# Mutating a nanobody against a thioredoxin-like protein

The target is a thioredoxin-like fold domain-containing protein from Wolinella succinogenes.

Target sequence: MIPAVFWLRFYLKKPKGERMRALKVGLFIGLFWLGSALWGGAFEDSLAMAKAQNKPLVVMVSSRACPYCIRTHKQVLSRPSIQKALEGKIWLEVNRDEERLAEAIETRFVPSFFYFSPAGELLGERLGYQLPEAFLEFLLDP

Starting nanobody, numbered sequentially along the chain: EVQLVESGGGVVQPGGSLRLSCVASRIDFDLSSIAWYRQTPGNQRDWLATINLFNQTNYADSVKGRFTVSRDNAKNTVYLQMNSLRPEDTALYYCRDLFYSYWGQGTLVTVSS

Here is the predicted structure of the unmutated complex.
Amino acid sequence: MIPAVFWLRFYLKKPKGERMRALKVGLFIGLFWLGSALWGGAFEDSLAMAKAQNKPLVVMVSSRACPYCIRTHKQVLSRPSIQKALEGKIWLEVNRDEERLAEAIETRFVPSFFYFSPAGELLGERLGYQLPEAFLEFLLDP
Amino acid sequence: EVQLVESGGGVVQPGGSLRLSCVASRIDFDLSSIAWYRQTPGNQRDWLATINLFNQTNYADSVKGRFTVSRDNAKNTVYLQMNSLRPEDTALYYCRDLFYSYWGQGTLVTVSS
């Protein structure tokens, strides 16, 4: 086992696993507001940021050990046209094992991409790897 | 295990400047968006600034023009340059790795005469 991979990728020691293991999202349906307010999730904060700045939010759902996520970074997100299209938008990449989006949003495929309005409305989604031109179209017309 | 350590807090006079650092250990830092927050007693943490992997930045209106976020991937460090500090900027300042949803322990900034 490679030490760096061991330390970086397989130590999924969340602080006691409070967000995902102790309180599944489905469990809070019968409870008060135990949901995202207790966890302060990156997605909820990014939605608030998008609303406050009146900017769209673009979310890439990723995981550790994801070859197509690596390919996305190297061959798609590196393109100047893509980076320019992301100007004026909030960008968030999340690990699907660390962060939850809304229950209806499919996260079984990585990478996946979700486009939210400033008000937090889901405007579009792309499941799986996207070629640069397809991703540019998604950013410009979700 | 991922850890974020903030430093650079201290006491400064109004109108002064401070530079905060957020050093990340044991993560693939160049893939993460890093955000700065602050918290005063009895209040929620307020978002201040975010820098993504493309060095694109976003700022809350309360700090835009006074604070600048930057990153140095070779050192796994994000900086918050705070200029024209005001007494209302007195707070505990945190950085946060948005990919792993980890928080630092905070660094205290006090702006007083």
């Amino acid at each position: 086992m490679i030490p760096a991979v061991f330390w970086l990728r397989f130590y999924l020691k969340k602080p006691k696993g409070e967000r995902m293991r102790a309180l599944k999202v489905g469990l809070f349906i019968g409870l008060f507001w135990l949901g995202s307010a207790l966890w302060g999730g990156a997605f909820e904060d990014s939605l608030a940021m998008a609303k406050a700045q009146n900017k769209p939010l673009v979310v890439m759902v990723s995981s550790r050990a994801c070859p197509y996520c690596i390919r996305t970074h190297k061959q798609v997100l590196s393109r100047p046209s893509i980076q320019k299209a992301l100007e004026g938008k909030i960008w968030l990449e999340v690990n699907r094992d660390e962060e939850r989006l809304a229950e209806a949003i499919e996260t079984r495929f990585v990478p996946s991409f979700f486009y939210f309005s400033p008000a937090g409305e889901l405007l579009g989604e792309r499941l799986g790897y996207q070629l640069p031109e397809a991703f540019l179209e998604f950013l410009l017309d979700p | 295990e991922v850890q974020l350590v903030e430093s650079g807090g201290g006491v400064v006079q109004p109108g002064g400047s401070l530079r905060l650092s957020c050093v990340a250990s044991r993560i693939d830092f160049d893939l993460s968006s890093i955000a700065w927050y602050r918290q005063t007693p009895g209040n929620q943490r307020d978002w201040l600034a975010t820098i993504n992997l493309f060095n694109q930045t976003n700022y809350a209106d309360s700090v835009k023009g006074r604070f600048t976020v930057s990153r140095d991937n070779a050192k796994n460090t994000v900086y918050l340059q705070m200029n024209s500090l005001r007494p209302e900027d007195t707070a505990l300042y945190y950085c946060r790795d948005l990919f792993y949803s980890y928080w630092g322990q905070g660094t205290l900034v006090t702006v007083s005469s």

The structures and binding changes described here are computational predictions, not laboratory observations.

1. According to the structural model, F54T in the binder's CDR2 greatly decreases binding to the target. In the starting design, the phenylalanine ring lies against target L77, Q83, L86 and W91, a largely hydrophobic patch. Threonine is probably too small and polar to cover it, and the variant has no reliable docking position.

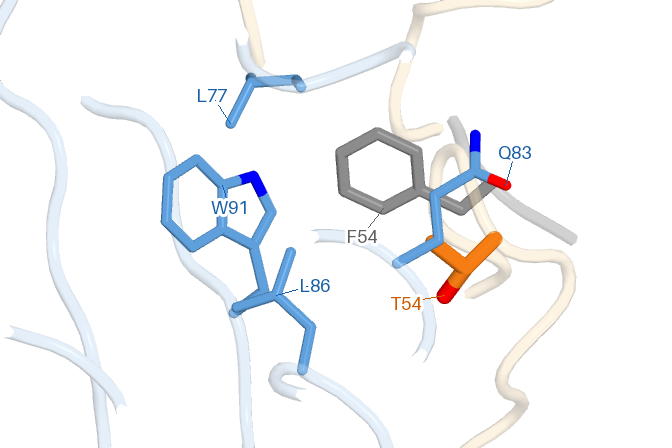
F54T is shown with the old side chain in gray, the new one in orange, and target L77, Q83, L86 and W91 in blue. Only one of the repeated predictions is pictured each time, with dashes for its possible hydrogen bonds; some don't hold up in repeat predictions, and the text doesn't count them.

2. Together, L53G and Q56K in CDR2 make predicted binding weaker. Binder L53 rests on target W91, while binder Q56 hydrogen-bonds to the backbone of target Q83. Glycine may loosen the loop, and lysine may replace the amide poorly, but the variant cannot be placed with confidence and neither mutation can be singled out.

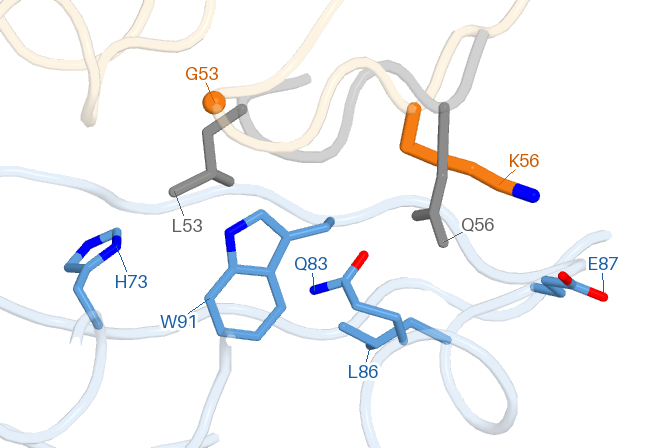
L53G and Q56K appear with target H73, Q83, L86, E87 and W91.

3. All told, the CDR2 variant with L53T and F54K is predicted to bind much more weakly. Both original residues touch target W91, and binder F54 also reaches target L77, Q83 and L86. No dependable complex emerges. Putting a charge on this nonpolar surface is a plausible cost, although L53T could contribute.

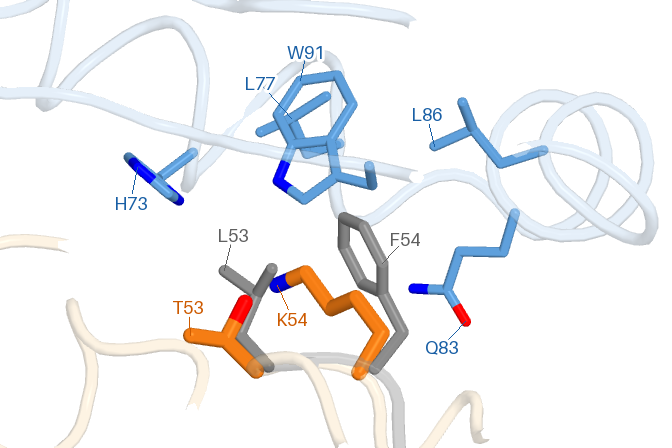
L53T and F54K are overlaid on the earlier pose, beside target L77, Q83, L86 and W91.

4. In the model, Y100F in CDR3 leaves binding essentially unaffected. The tyrosine only grazes target R64, N95 and E98, whereas phenylalanine settles against R64 as the binder shifts. The hydroxyl seems to matter little here, and the starting design remains the current lead.

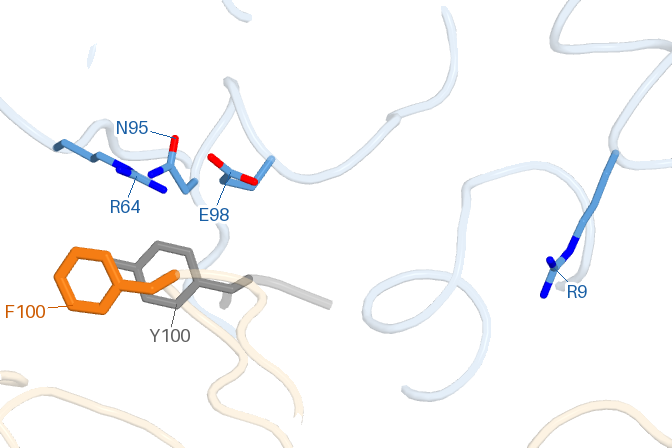
Y100F is shown near target R64, N95 and E98.

5. Combining Y59S in CDR2 with S101D in CDR3 makes computed binding weaker. The backbone of binder Y59 hydrogen-bonds to target Q53, and binder S101 bonds to target E99. Aspartate could be repelled by that glutamate, but the variant's placement is uncertain and the two effects cannot be separated.

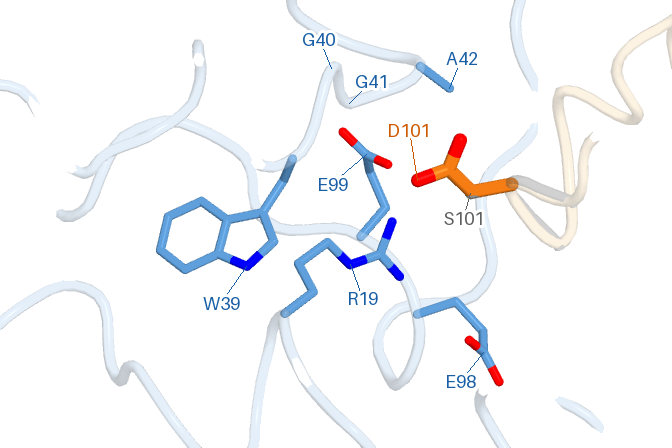
S101D is superimposed on the earlier pose, with target residues including E98 and E99.

6. Overall, the L31Y variant, altered in CDR1, is predicted to bind more strongly. Leucine and tyrosine both lie against target H73, though the binder repositions. An aromatic ring may suit the flat histidine side chain better than leucine does. This design becomes the current lead.

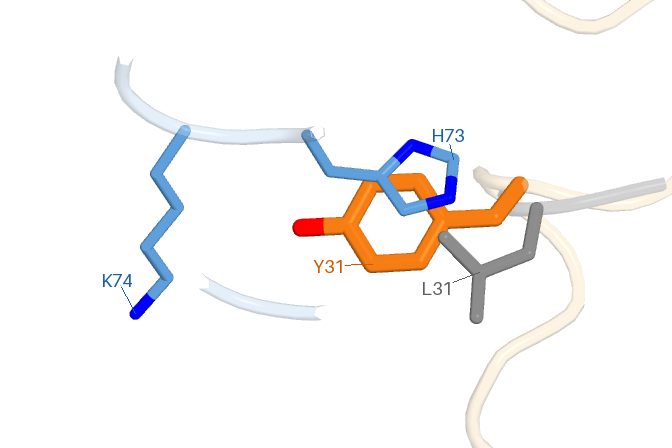
L31Y appears beside target H73 and K74.

7. According to the model, L98T in CDR3 sharply decreases binding. In the current lead, the leucine nestles against target A42 and L92, both nonpolar. Threonine is shorter, polar and branched close to the backbone, so it probably fits this spot poorly. The variant yields no trustworthy bound structure.

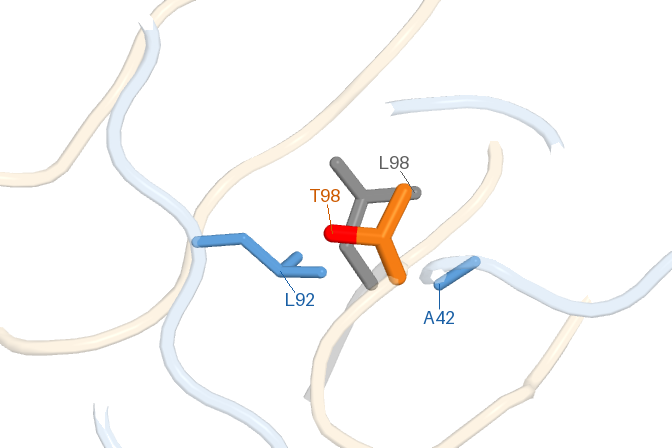
L98T is laid onto the earlier pose next to target A42 and L92.

8. S33T in CDR1 makes predicted binding stronger. Both serine and threonine merely brush target W91, so the local contacts do not explain the gain. The binder shifts, and its S101 exchanges a hydrogen bond to target E99 for one from its backbone to target E98. The added methyl group may therefore act indirectly. S33T joins L31Y in the current lead.

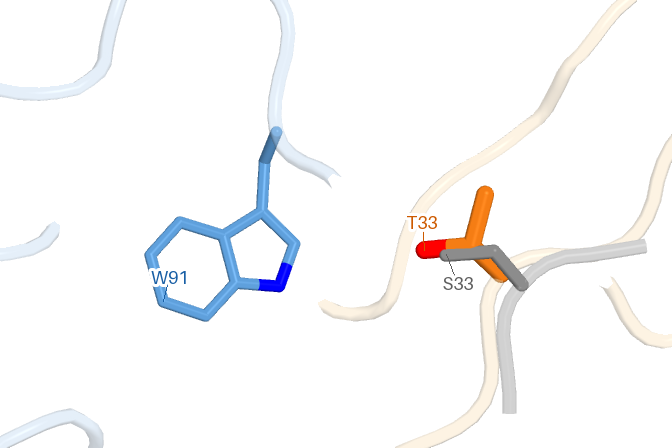
S33T is shown with target W91.

9. All told, the Y59G variant in CDR2 is expected to bind far more weakly. Its backbone hydrogen bond to target Q53 survives, but the one from binder S101 to target E98 disappears. The contact at position 59 thus cannot account for the drop. The tyrosine may support the nanobody's local structure in a way that flexible glycine cannot.

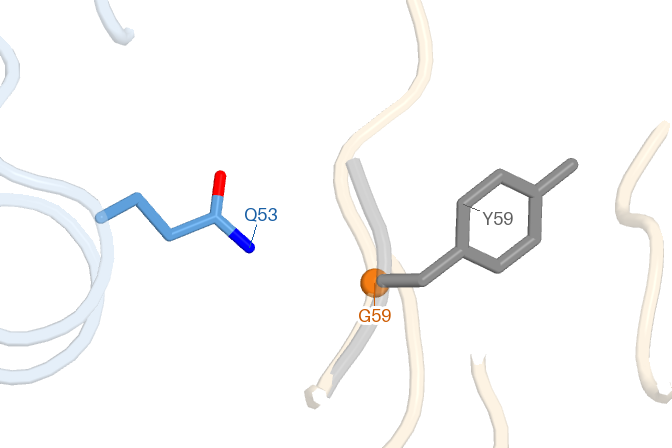
Y59G appears alongside target Q53.

10. The model indicates that S101G in CDR3 decreases binding. Serine hydrogen-bonds to both the side chain and the backbone of target E98, while glycine keeps no lasting contact. As the binder moves, its R96 meets target G41 and its F99 forms a backbone hydrogen bond with target N95. These gains apparently fail to compensate.

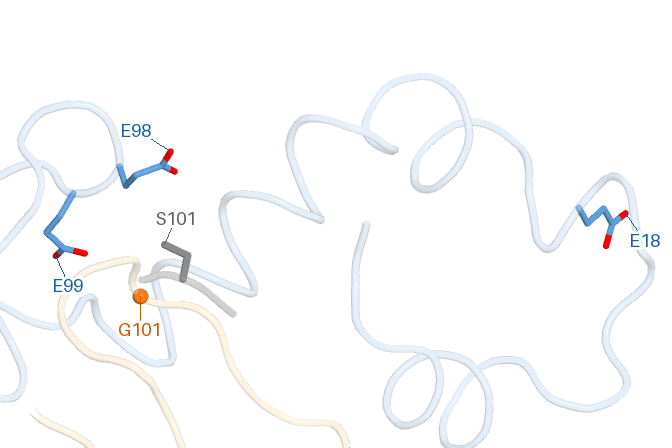
S101G is shown with target E18, E98 and E99.

11. R96A in CDR3 makes modelled binding weaker. The arginine, which forms a salt bridge with target D45 in the starting design, only skims target G41, A42, D45 and E99 in the current lead. Alanine has no persistent contact, and the shifted binder loses the contact of its F99 with target S63 and the backbone bond from its S101 to target E98. A positive charge probably helps near these acidic residues.

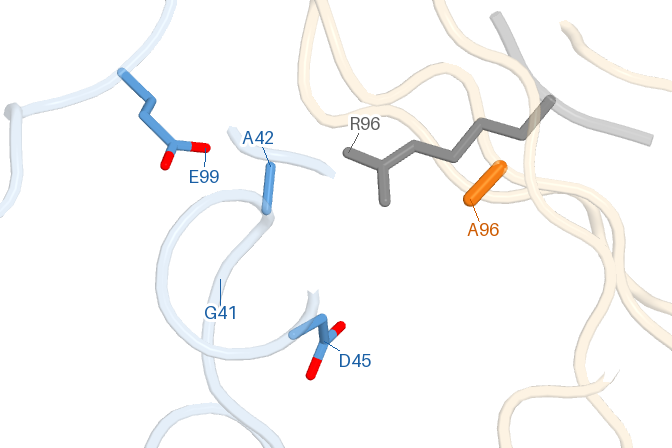
R96A appears among target G41, A42, D45 and E99.

12. Taken as a whole, the variant with L53P in CDR2 and F99Y in CDR3 is predicted to bind more strongly. Proline touches target W91 more lightly than leucine does, but may stiffen the loop. Tyrosine stays against target E93, V94 and N95, and replaces packing against target S62 and S63 with a hydrogen bond to S62. The binder shifts, giving up the packing of its Y37 against target D45 and the backbone bond from its S101 to target E98. This comparison alone cannot divide the credit, and both mutations enter the current lead.

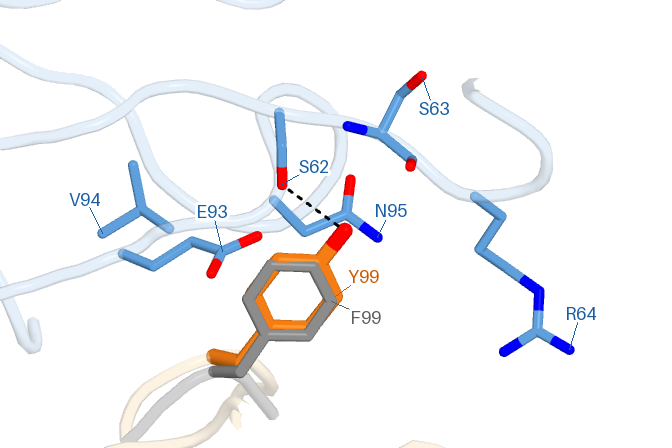
F99Y is shown with target S62, S63, E93, V94 and N95.

13. According to the structural model, L98Y in CDR3 decreases binding. Tyrosine contacts target A42 and L92 just as leucine does, and binder N58 even gains a contact with target Q53. The contacts leave the loss unexplained, though a larger ring with a polar tip may fit less comfortably.

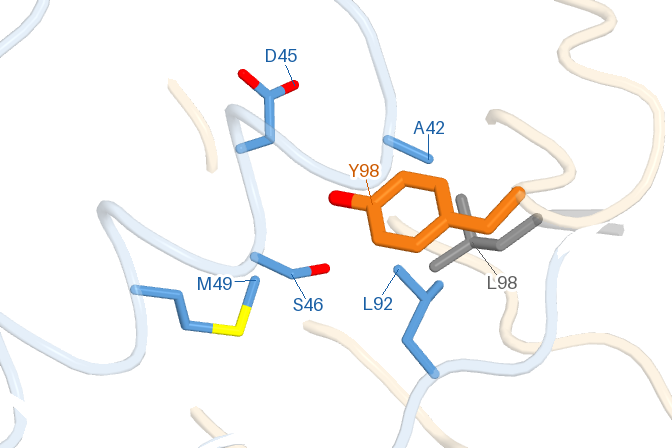
L98Y appears with target A42, D45, S46, M49 and L92.

14. T33Y in CDR1 makes predicted binding much weaker. In the current lead, the threonine now hydrogen-bonds to the backbone of target W91. Tyrosine holds its hydroxyl much farther out and probably crowds this close approach. The model finds no convincing arrangement for the variant.

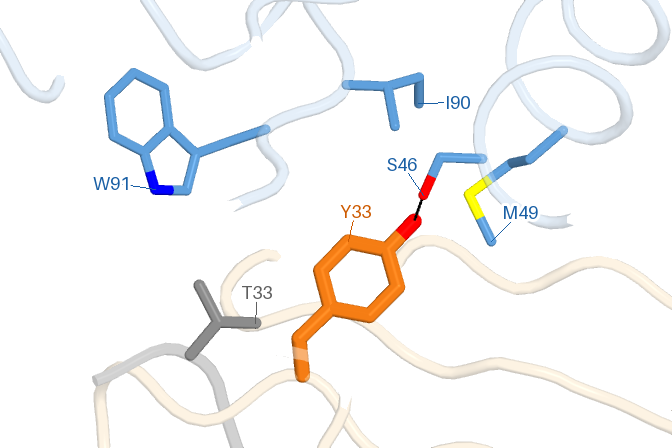
T33Y is shown near target S46, M49, I90 and W91.

15. Overall, the N58I variant in CDR2 is computed to bind far more weakly. Asparagine hydrogen-bonds to target K55 and lies against target I90. Isoleucine keeps I90 and adds target Q53, but its side chain cannot make the bond. The binder also moves, separating its T50 from target M49. The polar amide appears more valuable here than extra hydrophobic surface.

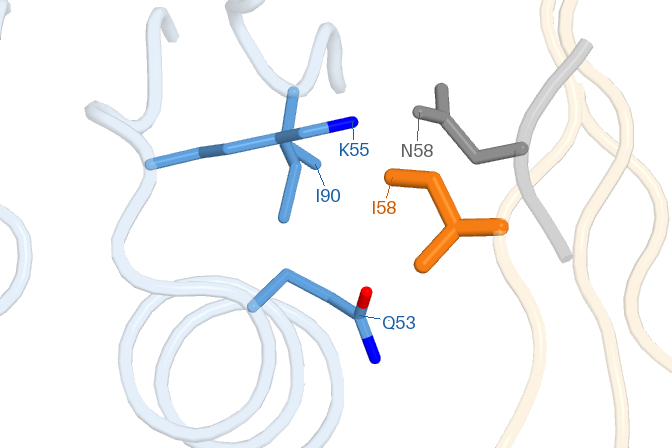
N58I appears beside target Q53, K55 and I90.

16. In the model, the CDR3 reversion Y99F leaves binding about the same. The hydrogen bond to target S62 vanishes, while the ring retains target E93, V94 and N95 and regains S63. The hydroxyl therefore seems dispensable, which points to L53P as the likelier source of the gain in design 12. The current lead keeps Y99.

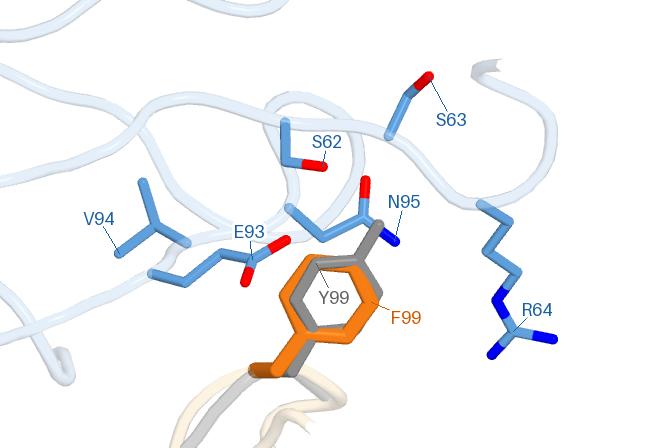
Y99F is shown with target S62, S63, E93, V94 and N95.

17. L98I in CDR3 makes predicted binding much weaker. Leucine sits against target A42 and L92, whereas the isoleucine variant cannot be docked reliably. The two side chains are isomers of similar hydrophobicity, so shape is the likely cause. Like threonine in design 7, isoleucine branches at the beta carbon.

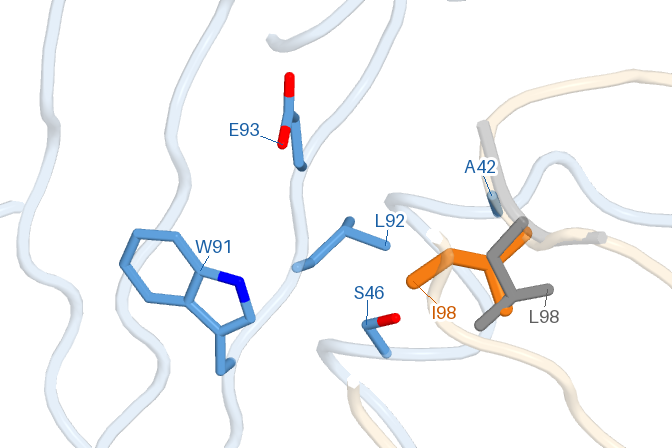
L98I is overlaid on the earlier pose, near target A42, S46, W91, L92 and E93.

18. All told, the variant with T33H in CDR1 and F54W in CDR2 is expected to bind far more weakly. Binder T33 bonds to the backbone of target W91, and binder F54 covers target L77, Q83, L86 and W91. Both replacements are larger and may overcrowd this region, but the variant's position is unresolved and either could be responsible.

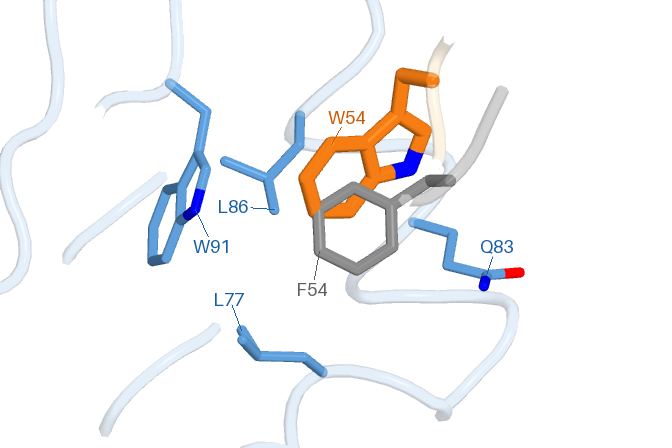
F54W appears with target L77, Q83, L86 and W91.

The best design overall is design 12, which carries L31Y, S33T, L53P and F99Y. Its interface is modelled with confidence, and its predicted binding is far stronger than that of the starting nanobody.

Final sequence: EVQLVESGGGVVQPGGSLRLSCVASRIDFDYSTIAWYRQTPGNQRDWLATINPFNQTNYADSVKGRFTVSRDNAKNTVYLQMNSLRPEDTALYYCRDLYYSYWGQGTLVTVSS

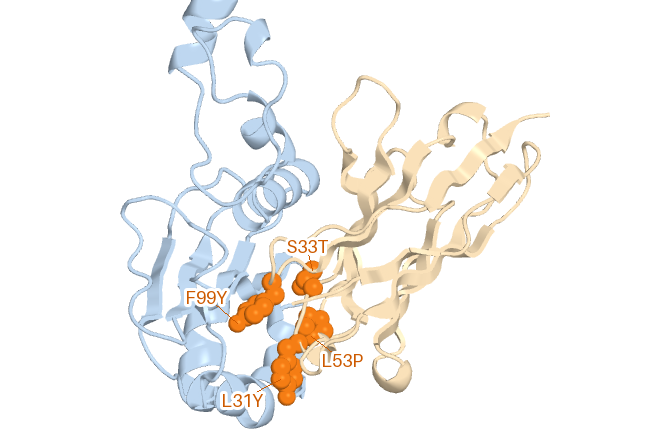
The whole final complex shows the target in pale blue and the binder in pale orange, with side chains that differ from the start as orange spheres.

Against this target, the predictions favor closely fitted hydrophobic side chains at two binder positions: phenylalanine at 54, on the patch around target L77, L86 and W91, and leucine at 98, against target A42 and L92. They also favor tyrosine at 31 beside target H73, and accept either phenylalanine or tyrosine at 99 along target E93 to N95.

Among the binder's polar residues, the model prefers threonine at 33 for the backbone of target W91, asparagine at 58 for target K55, and arginine at 96, which forms a salt bridge with target D45 in the final complex. Binder Y59 and probably P53 help too, perhaps by shaping CDR2. The binder's framework residues Y37, W47 and W103 contact target D45, M49 and W39, respectively, but their importance is untested.

The predictions disfavor threonine at binder position 54, beta branching or tyrosine at 98, a bulky ring at 33, isoleucine at 58, alanine at 96, and glycine at 59 or 101. Lysine or tryptophan at 54 and aspartate at 101 are also suspect, though each appears only alongside another mutation.